# A two-helix minibinder on the strands of a sporulation protein

The surface in question was a patch of beta strands on a sporulation protein from Eubacteriales. One side offered a tyrosine, threonines and accessible backbone, and the other a phenylalanine among valine, histidine and proline side chains. A 65-residue minibinder covered it with two helices.

Here is the target: MLEKANGKERGTMTERYRVTIQSQMGPREGVLALSYQGSYITGSLDLVGYVNTVQGVQAADGTLHLFHPIQTVVSTIPCETVLSLYAGRLRGTSTSKSARMQWDGTLIRREPQEESSL

And the starting binder: SSVERQAERRYRIYERNVRRIAGGDEAKAREGIANLKELWPRMRKYALKVLREEQRRREAAAGAQ

Backbone model:
Amino acid sequence: MLEKANGKERGTMTERYRVTIQSQMGPREGVLALSYQGSYITGSLDLVGYVNTVQGVQAADGTLHLFHPIQTVVSTIPCETVLSLYAGRLRGTSTSKSARMQWDGTLIRREPQEESSL
Amino acid sequence: SSVERQAERRYRIYERNVRRIAGGDEAKAREGIANLKELWPRMRKYALKVLREEQRRREAAAGAQ
Repeated sequence: MLEKANGKERGTMTERYRVTIQSQMGPREGVLALSYQGSYITGSLDLVGYVNTVQGVQAADGTLHLFHPIQTVVSTIPCETVLSLYAGRLRGTSTSKSARMQWDGTLIRREPQEESSL
Repeated sequence: SSVERQAERRYRIYERNVRRIAGGDEAKAREGIANLKELWPRMRKYALKVLREEQRRREAAAGAQ
């Protein structure tokens, strides 16, 4: 129901989600920060002590396709993460060569980059 | 094409984000860039798909202004 921005101003908008990622080592909690510039996304995934770069795109159906590393016990591995956002909730799945991890999260805050509305 | 050039420019934006997160740590930046390069073929494919769809919608809405 909630439209992110009607017309969006072609400006940058940022959202932050508190997330839990079900890893092989158990749940990992953190904050996903997403900055939208048209259909493309930059951001970060902060998993307490590990801040990872996040990049991707938003598909026409609103689904996010994100690419980022994630730390395991032995290494840092690349992930493809597909997320759905609805009513302030976030759900999806990360896939790497060695694991498939479920994501769940809730919106913390939505804020404009420089100007809130123009 | 214009869409392809836009996708290539996005790579530089992503690279800048990697360097920003690295915060001056050259080893971390190098690792982040390597990860970005490994993922880029897939990321580019998605970016092109989205950019082409946006172009179609813009042309339909704008009427060639």

The binder's first helix ran along target Tyr40, Thr42 and Thr53, while its second crossed Val57, Phe67 and Pro78. A script chose replacements and applied them to the working design, meaning the best one so far. Every structure and every change in binding described here was predicted by computation, and none was measured.

## Arg10Lys and Arg42Ser

We began with two binder arginines: Arg10, which rested on target Tyr40, became lysine, and Arg42, which touched target Phe67 and formed a salt bridge with Glu80, became serine. This design scored far below the start, and no reliable bound arrangement emerged. Losing the salt bridge may have mattered, but the two effects could not be separated.

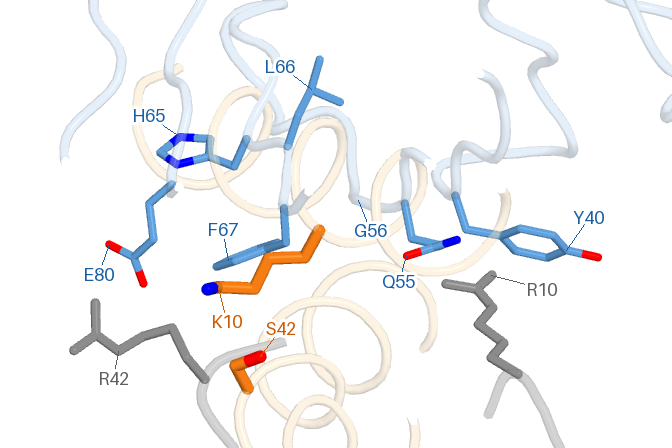
Arg10Lys and Arg42Ser are overlaid on the earlier pose, with old side chains gray, new ones orange, and target residues, including Tyr40, Phe67 and Glu80, blue. Each close-up shows one of several predicted models, with close polar atoms joined by dashes; some don't hold up in repeat predictions, and the text doesn't count them.

## Leu36Asn

Binder Leu36, on the second helix, only grazed target Gln55. With asparagine there, the modelled interface deteriorated sharply, and the binder could not be placed with confidence. So faint a contact hardly explained that; perhaps leucine supported the binder's own fold.

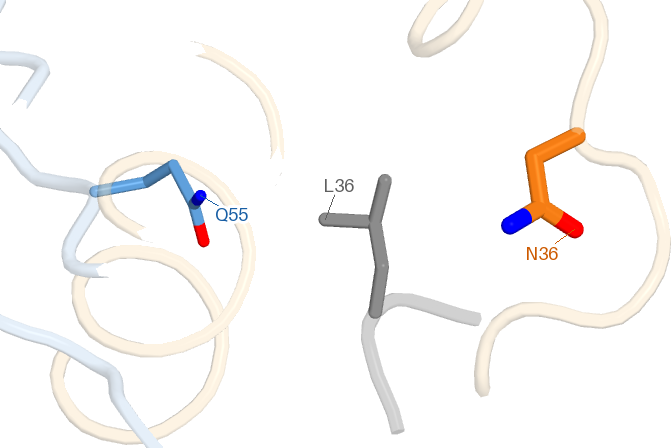
Leu36Asn is overlaid on the earlier pose beside target Gln55.

## Leu51Tyr

Farther along that helix, binder Leu51 made no lasting target contact. Replacing it with tyrosine gave a design that scored far above the start and became the working design.

Tyr51 made a backbone hydrogen bond with target Tyr40, as did binder Ala47. Binder Val50 also settled against Tyr40, and binder Tyr46 hydrogen-bonded to target Glu80. Such scattered gains suggested that the whole helix sat better.

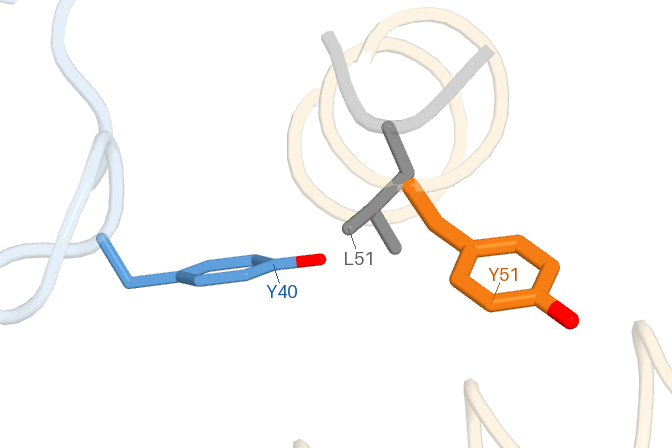
Leu51Tyr is shown with target Tyr40.

## Tyr14Phe

On the first helix, binder Tyr14 lay against target Thr42 and Gln55 and hydrogen-bonded to the backbone of Gly56. Phenylalanine kept the ring and removed the hydroxyl. The result fell far below the working design, with no trustworthy placement. The hydroxyl's bond had probably helped to anchor the helix.

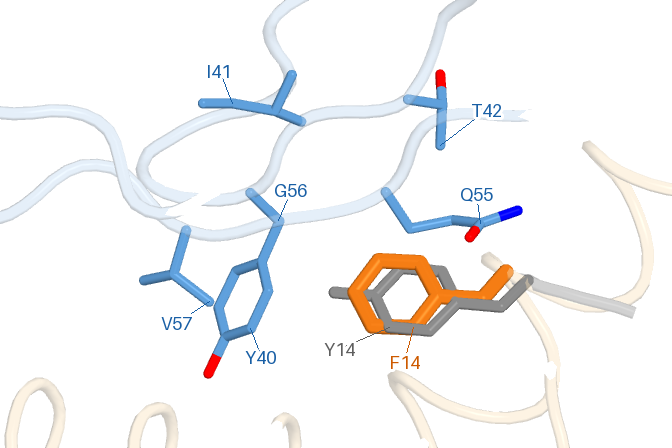
Tyr14Phe appears among target Thr42, Gln55 and Gly56.

## Tyr14Met

The same binder tyrosine, with its hold on target Thr42, Gln55 and Gly56, next became methionine. The modelled interface deteriorated greatly, leaving the binder's position uncertain. A flexible hydrophobic chain apparently could not stand in for a rigid ring with a polar tip.

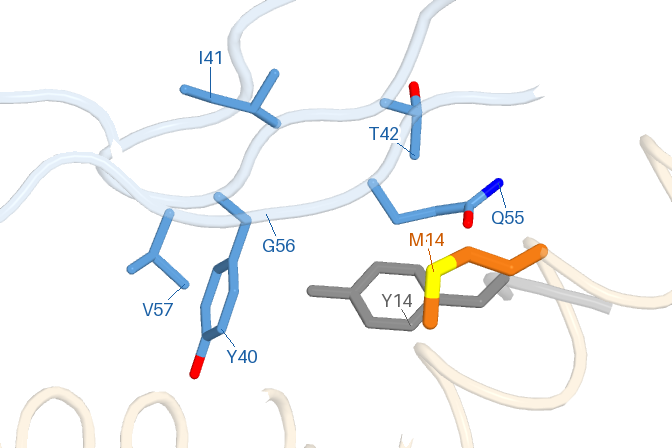
Tyr14Met is superimposed on the earlier pose near target Thr42, Gln55 and Gly56.

## Asn35Met

On the second helix, binder Asn35, which touched target Pro69, gave way to methionine. The modelled interface improved, and this replacement joined Tyr51 in the working design. Met35 kept Pro69 and reached target Thr76, Ile77 and Pro78 as well. A longer, nonpolar chain plausibly suited this largely hydrophobic patch.

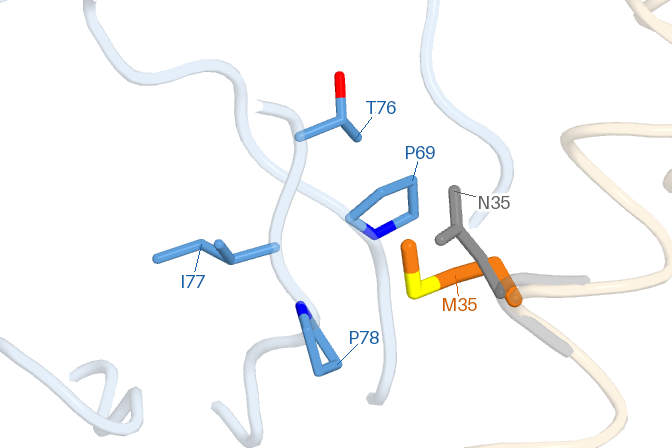
Asn35Met faces target Pro69, Thr76, Ile77 and Pro78.

## Asn17Leu and Val50Tyr

Binder Asn17, which met target Thr42 and hydrogen-bonded to the backbone of Gly43 and Val54, became leucine. Binder Val50, nestled against target Ser39, Tyr40 and Val57, became tyrosine. The pair scored far below the working design and yielded no dependable complex. Lost hydrogen bonds, crowding by the new ring, or both could have been responsible.

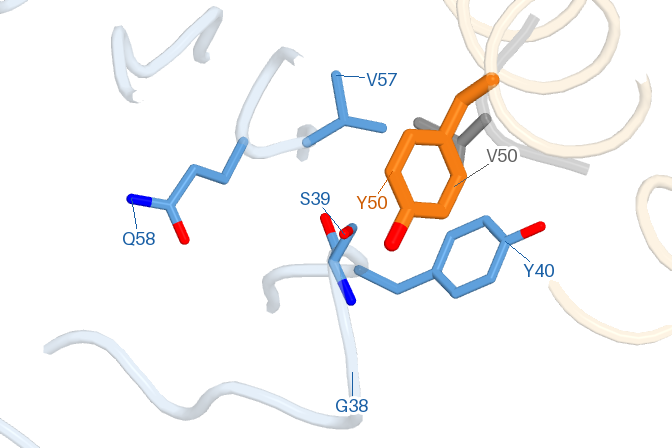
Val50Tyr is overlaid on the earlier pose near target Ser39, Tyr40 and Val57.

## Ile13Ala and Met43Ala

Alanine then replaced both binder Ile13, which brushed target Thr42, and binder Met43, which leaned on target Gln55 and Phe67. This scored above the working design, and both alanines were carried forward.

Ala13 still brushed Thr42, and Ala43 kept only Phe67. Binder Ile21 gained target Ser44, while binder Ala47 lost its bond to target Tyr40. Smaller side chains may have let the helices resettle, though neither replacement could take the credit alone.

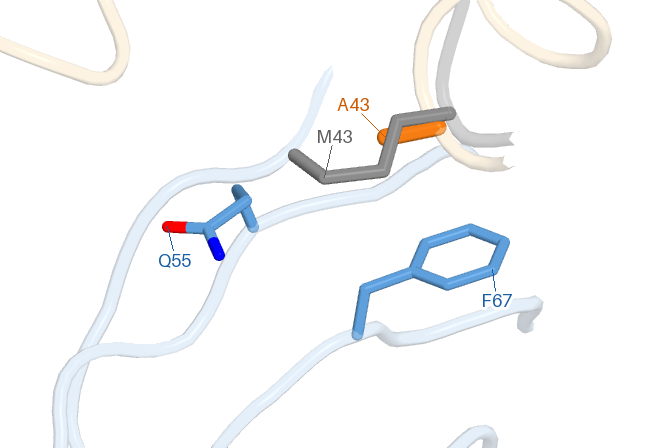
Met43Ala is shown beside target Gln55 and Phe67.

## Ala43Leu

The binder's new Ala43, in contact with target Phe67, was enlarged to leucine. The modelled interface held about level, so alanine stayed. Leu43 added target Gln55 and Gly56, but binder Gln6 lost a hydrogen bond to target Tyr40, and binder Ile21 lost target Val51. Gains and losses may have cancelled.

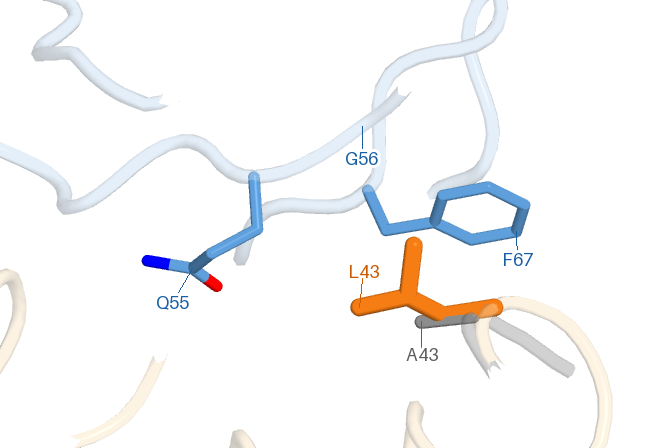
Ala43Leu appears with target Gln55, Gly56 and Phe67.

## Asn17Leu

Here leucine at binder position 17 came alone, replacing the amide that touched target Thr42 and bonded to the Gly43 and Val54 backbone. The design scored far below the working one and could not be positioned reliably. Leucine's side chain offered similar size without hydrogen bonding, which pointed to those bonds as the likely loss.

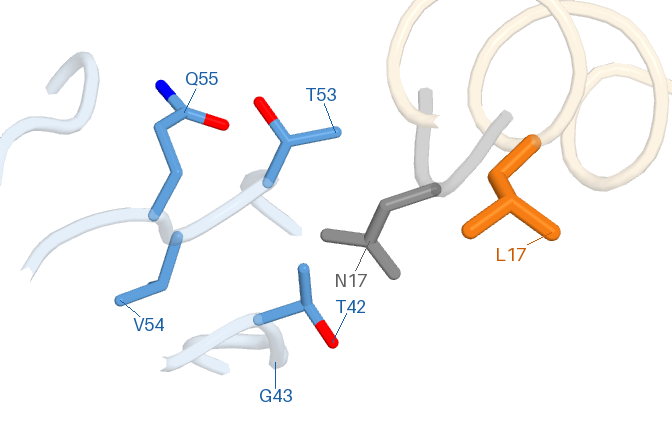
Asn17Leu is superimposed on the earlier pose by target Thr42, Gly43 and Val54.

## Tyr46Ala and Tyr51Ala

Two binder tyrosines were cut back to alanine: Tyr46, which covered target Val57, His65 and Phe67, and Tyr51, which by now only skimmed target Tyr40. The modelled interface deteriorated.

Ala46 retained just Phe67, and Ala51 still skimmed Tyr40. Among other shifts, binder Asn17 lost its bond to target Val54, while binder Tyr14 gained one to the backbone of target Ile41. Reduced aromatic packing was a plausible cause, although neither tyrosine was removed alone.

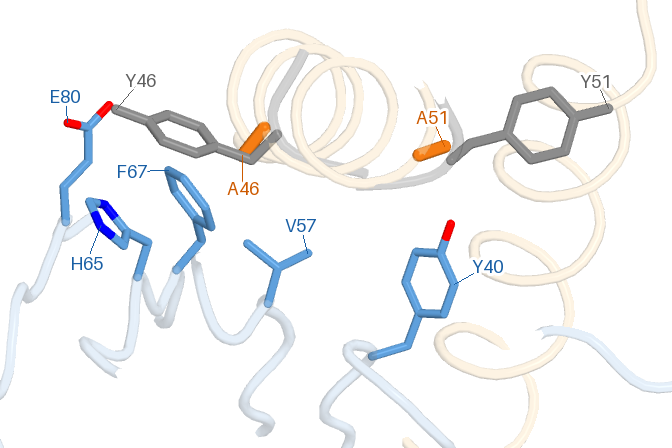
Tyr46Ala and Tyr51Ala are shown with target Tyr40, Val57, His65 and Phe67.

## Leu36Arg and Glu53Asp

Binder Leu36 and Glu53, in marginal contact with target Gln55 and Ala60 respectively, became arginine and aspartate. This design landed far below the working design, without a credible bound position. A charge at position 36 may have disturbed the binder's packing, or aspartate may have weakened the helix.

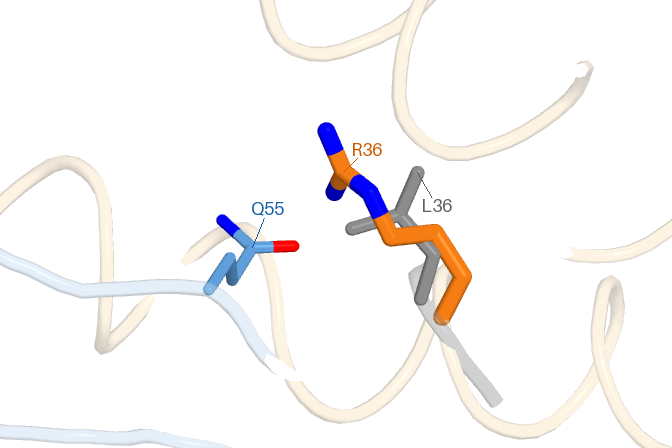
Leu36Arg is drawn next to target Gln55.

## Gln6Arg and Arg42Ser

Binder Gln6, which hydrogen-bonded to target Tyr40, became arginine. With it, binder Arg42, which lay on target Phe67 and paired with the charge of Glu80, became serine. The combination scored below the working design.

Arg6 found no lasting partner on the target. Ser42 still touched Phe67 but made no salt bridge, and binder Ala47 recovered its backbone bond to Tyr40. Each replacement had removed a polar interaction, so either could have contributed to the decline.

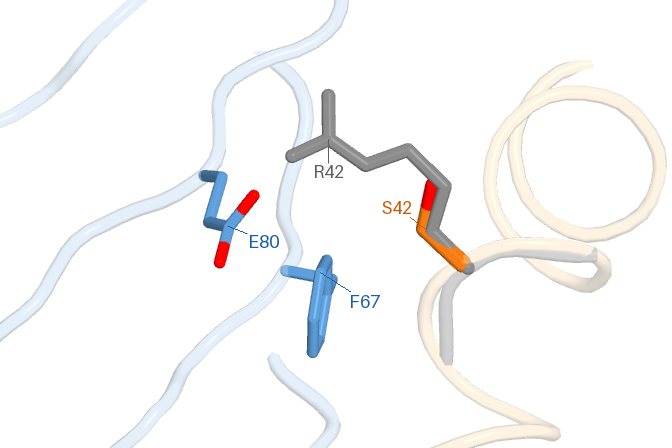
Arg42Ser is shown with target Phe67 and Glu80.

## Leu36Lys

Lysine was then tried by itself at binder Leu36, still at the fringe of target Gln55. The modelled interface deteriorated severely, and the placement was unreliable. Alongside the results with asparagine and arginine, this suggested that the position needed a hydrophobic side chain, perhaps to hold the helices together.

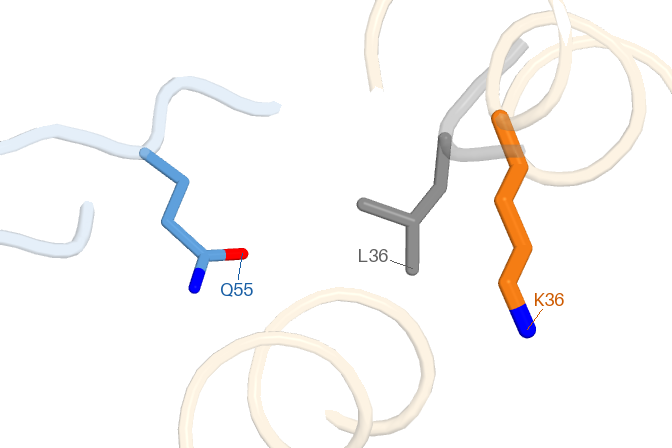
Leu36Lys appears beside target Gln55.

## Met35Leu

Binder Met35, spread across target Pro69, Thr76, Ile77 and Pro78, was exchanged for leucine. This design scored below the working one. Leu35 kept the two prolines and the threonine but no longer reached Ile77. Since both asparagine and leucine had trailed methionine here, the reach of a long, unbranched chain seemed to count, beyond simply being nonpolar.

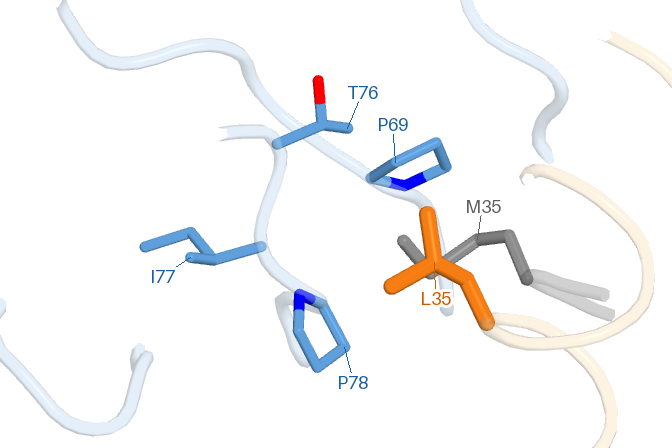
Met35Leu is shown against target Pro69, Thr76, Ile77 and Pro78.

## Ile21Trp

Back on the first helix, binder Ile21 sat among target Ser44, Val51 and Thr53. With tryptophan in its place, the design scored far below the working design, and no convincing complex appeared. The double ring was probably too bulky for a spot where the helix lay close against the strands.

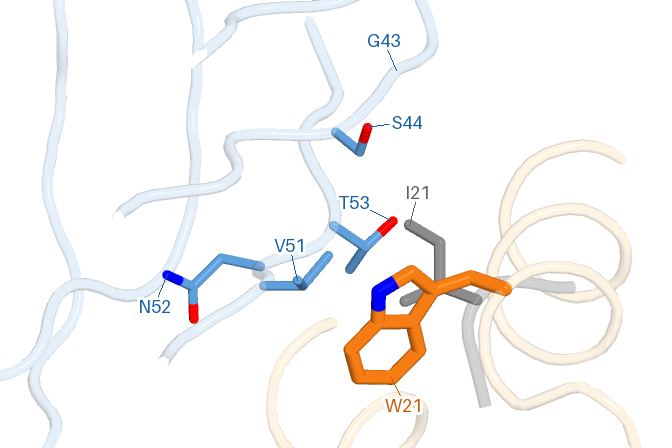
Ile21Trp is drawn with target Ser44, Val51 and Thr53.

## Tyr14Thr

Threonine next replaced binder Tyr14, whose ring met target Thr42 and Gln55 and which bonded to the Gly56 backbone. The modelled interface deteriorated.

Thr14 kept Gln55 and hydrogen-bonded to target Tyr40, but the Gly56 bond was gone. Binder Asn17 lost target Thr42 and Gly43, and binder Gln6 lost its bond to Tyr40. New contacts from binder Trp40 to target Gln55 and from binder Glu54 to target Ser39 apparently did not compensate. A hydroxyl on so short a side chain probably could not hold the helix in the same place.

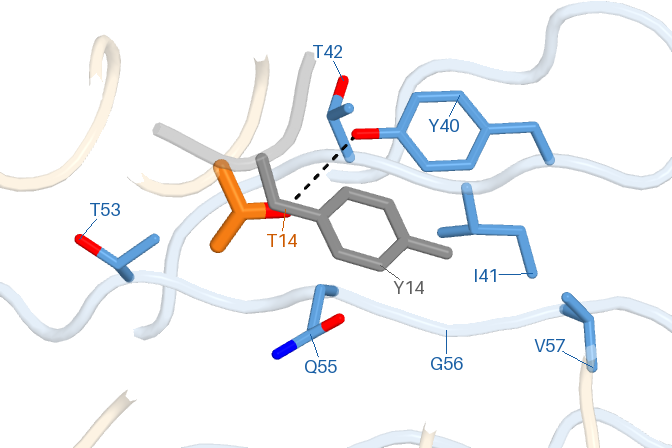
Tyr14Thr appears with target Tyr40, Thr42, Gln55 and Gly56.

## Tyr14Gln

Glutamine was also placed at binder Tyr14, which had the same contacts with target Thr42, Gln55 and Gly56. The design scored far below the working one.

Gln14 touched Gln55 and bonded to the backbone of target Val54 instead of Gly56. Binder Asn17 and Gln6 suffered the same losses as with threonine, although binder Arg10, Glu31 and Trp40 gained contacts with target Gln37, Thr76 and Gln55 respectively. Together, the replacements at this position suggested that ring and hydroxyl were both needed. The contacts did not explain why threonine cost less than the others.

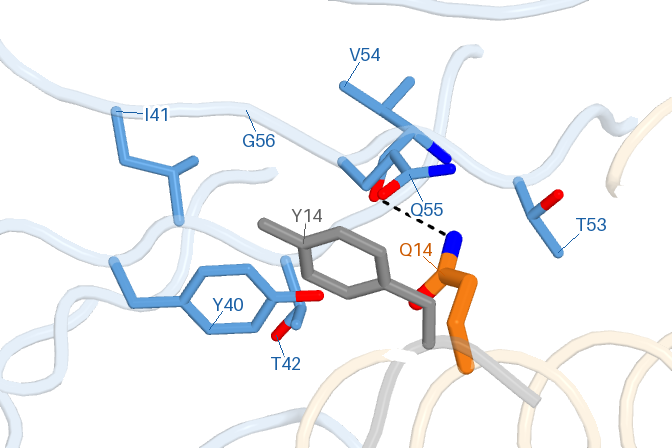
Tyr14Gln is shown among target Thr42, Val54, Gln55 and Gly56.

## Ala13Thr

Binder Ala13, in glancing contact with target Thr42, became threonine. The modelled interface deteriorated steeply.

Thr13 itself still only grazed Thr42, but binder Asn17 lost its contact with that residue and its bond to the backbone of target Val54. Binder Gln6 traded its hydrogen bond with target Tyr40 for simple packing, binder Tyr51 settled on the same ring, and binder Tyr14 gained a bond to the backbone of target Ile41. Threonine, less suited to helices than alanine, may have shifted the turn that carried Asn17, though the contacts only partly accounted for so large a drop.

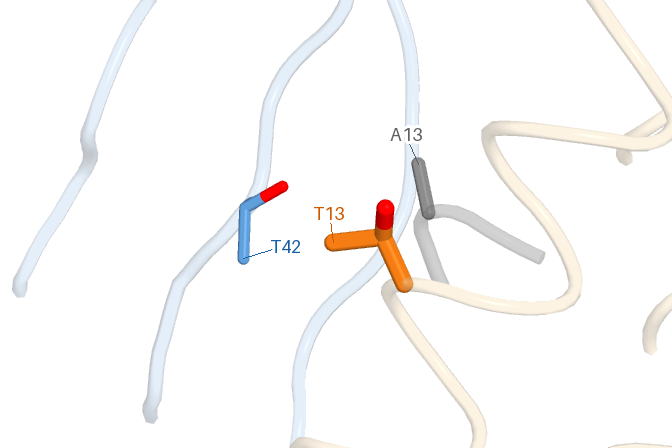
Ala13Thr is drawn beside target Thr42.

## The resulting design

The best design overall carried Ile13Ala, Asn35Met, Met43Ala and Leu51Tyr. It scored far above the start, and its interface was predicted with confidence.

Here is its sequence: SSVERQAERRYRAYERNVRRIAGGDEAKAREGIAMLKELWPRARKYALKVYREEQRRREAAAGAQ

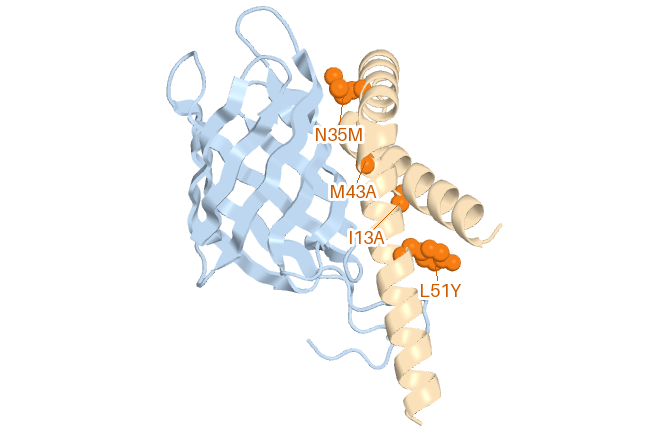
The whole final complex is shown with the target pale blue, the binder pale orange, and the side chains from Ile13Ala, Asn35Met, Met43Ala and Leu51Tyr as orange spheres.

## What this target asked of a binder

On the binder's first helix, the predictions favored side chains that could hydrogen-bond to the target's strand backbone: tyrosine at 14 for target Gly56, and asparagine at 17 for target Gly43 and Val54. Beside them, they favored a compact hydrophobic residue at 21, against target Ser44, Val51 and Thr53, and alanine over threonine at 13. Binder Gln6 and Arg10 met target Tyr40, and binder Val18 rested on target Thr53.

On the second helix, they favored broad nonpolar coverage. Methionine at 35 spanned target Pro69 and Thr76 through Pro78, while binder Leu39 and Tyr46 lay around target Phe67, and binder Val50 met target Tyr40 and Val57. Binder Arg42 added a salt bridge to target Glu80, although the evidence for positions 42, 46 and 50 came only from paired replacements. Position 43 accepted alanine or leucine about equally. Tyrosine at 51 brought the largest predicted gain, despite ending with little direct contact.

The predictions argued against giving up the backbone bonds at binder positions 14 and 17, putting a bulky ring at 21, or shortening the chain at 35. They also disfavored polar or charged residues at 36, where a leucine that scarcely met the target may have been supporting the binder's own fold.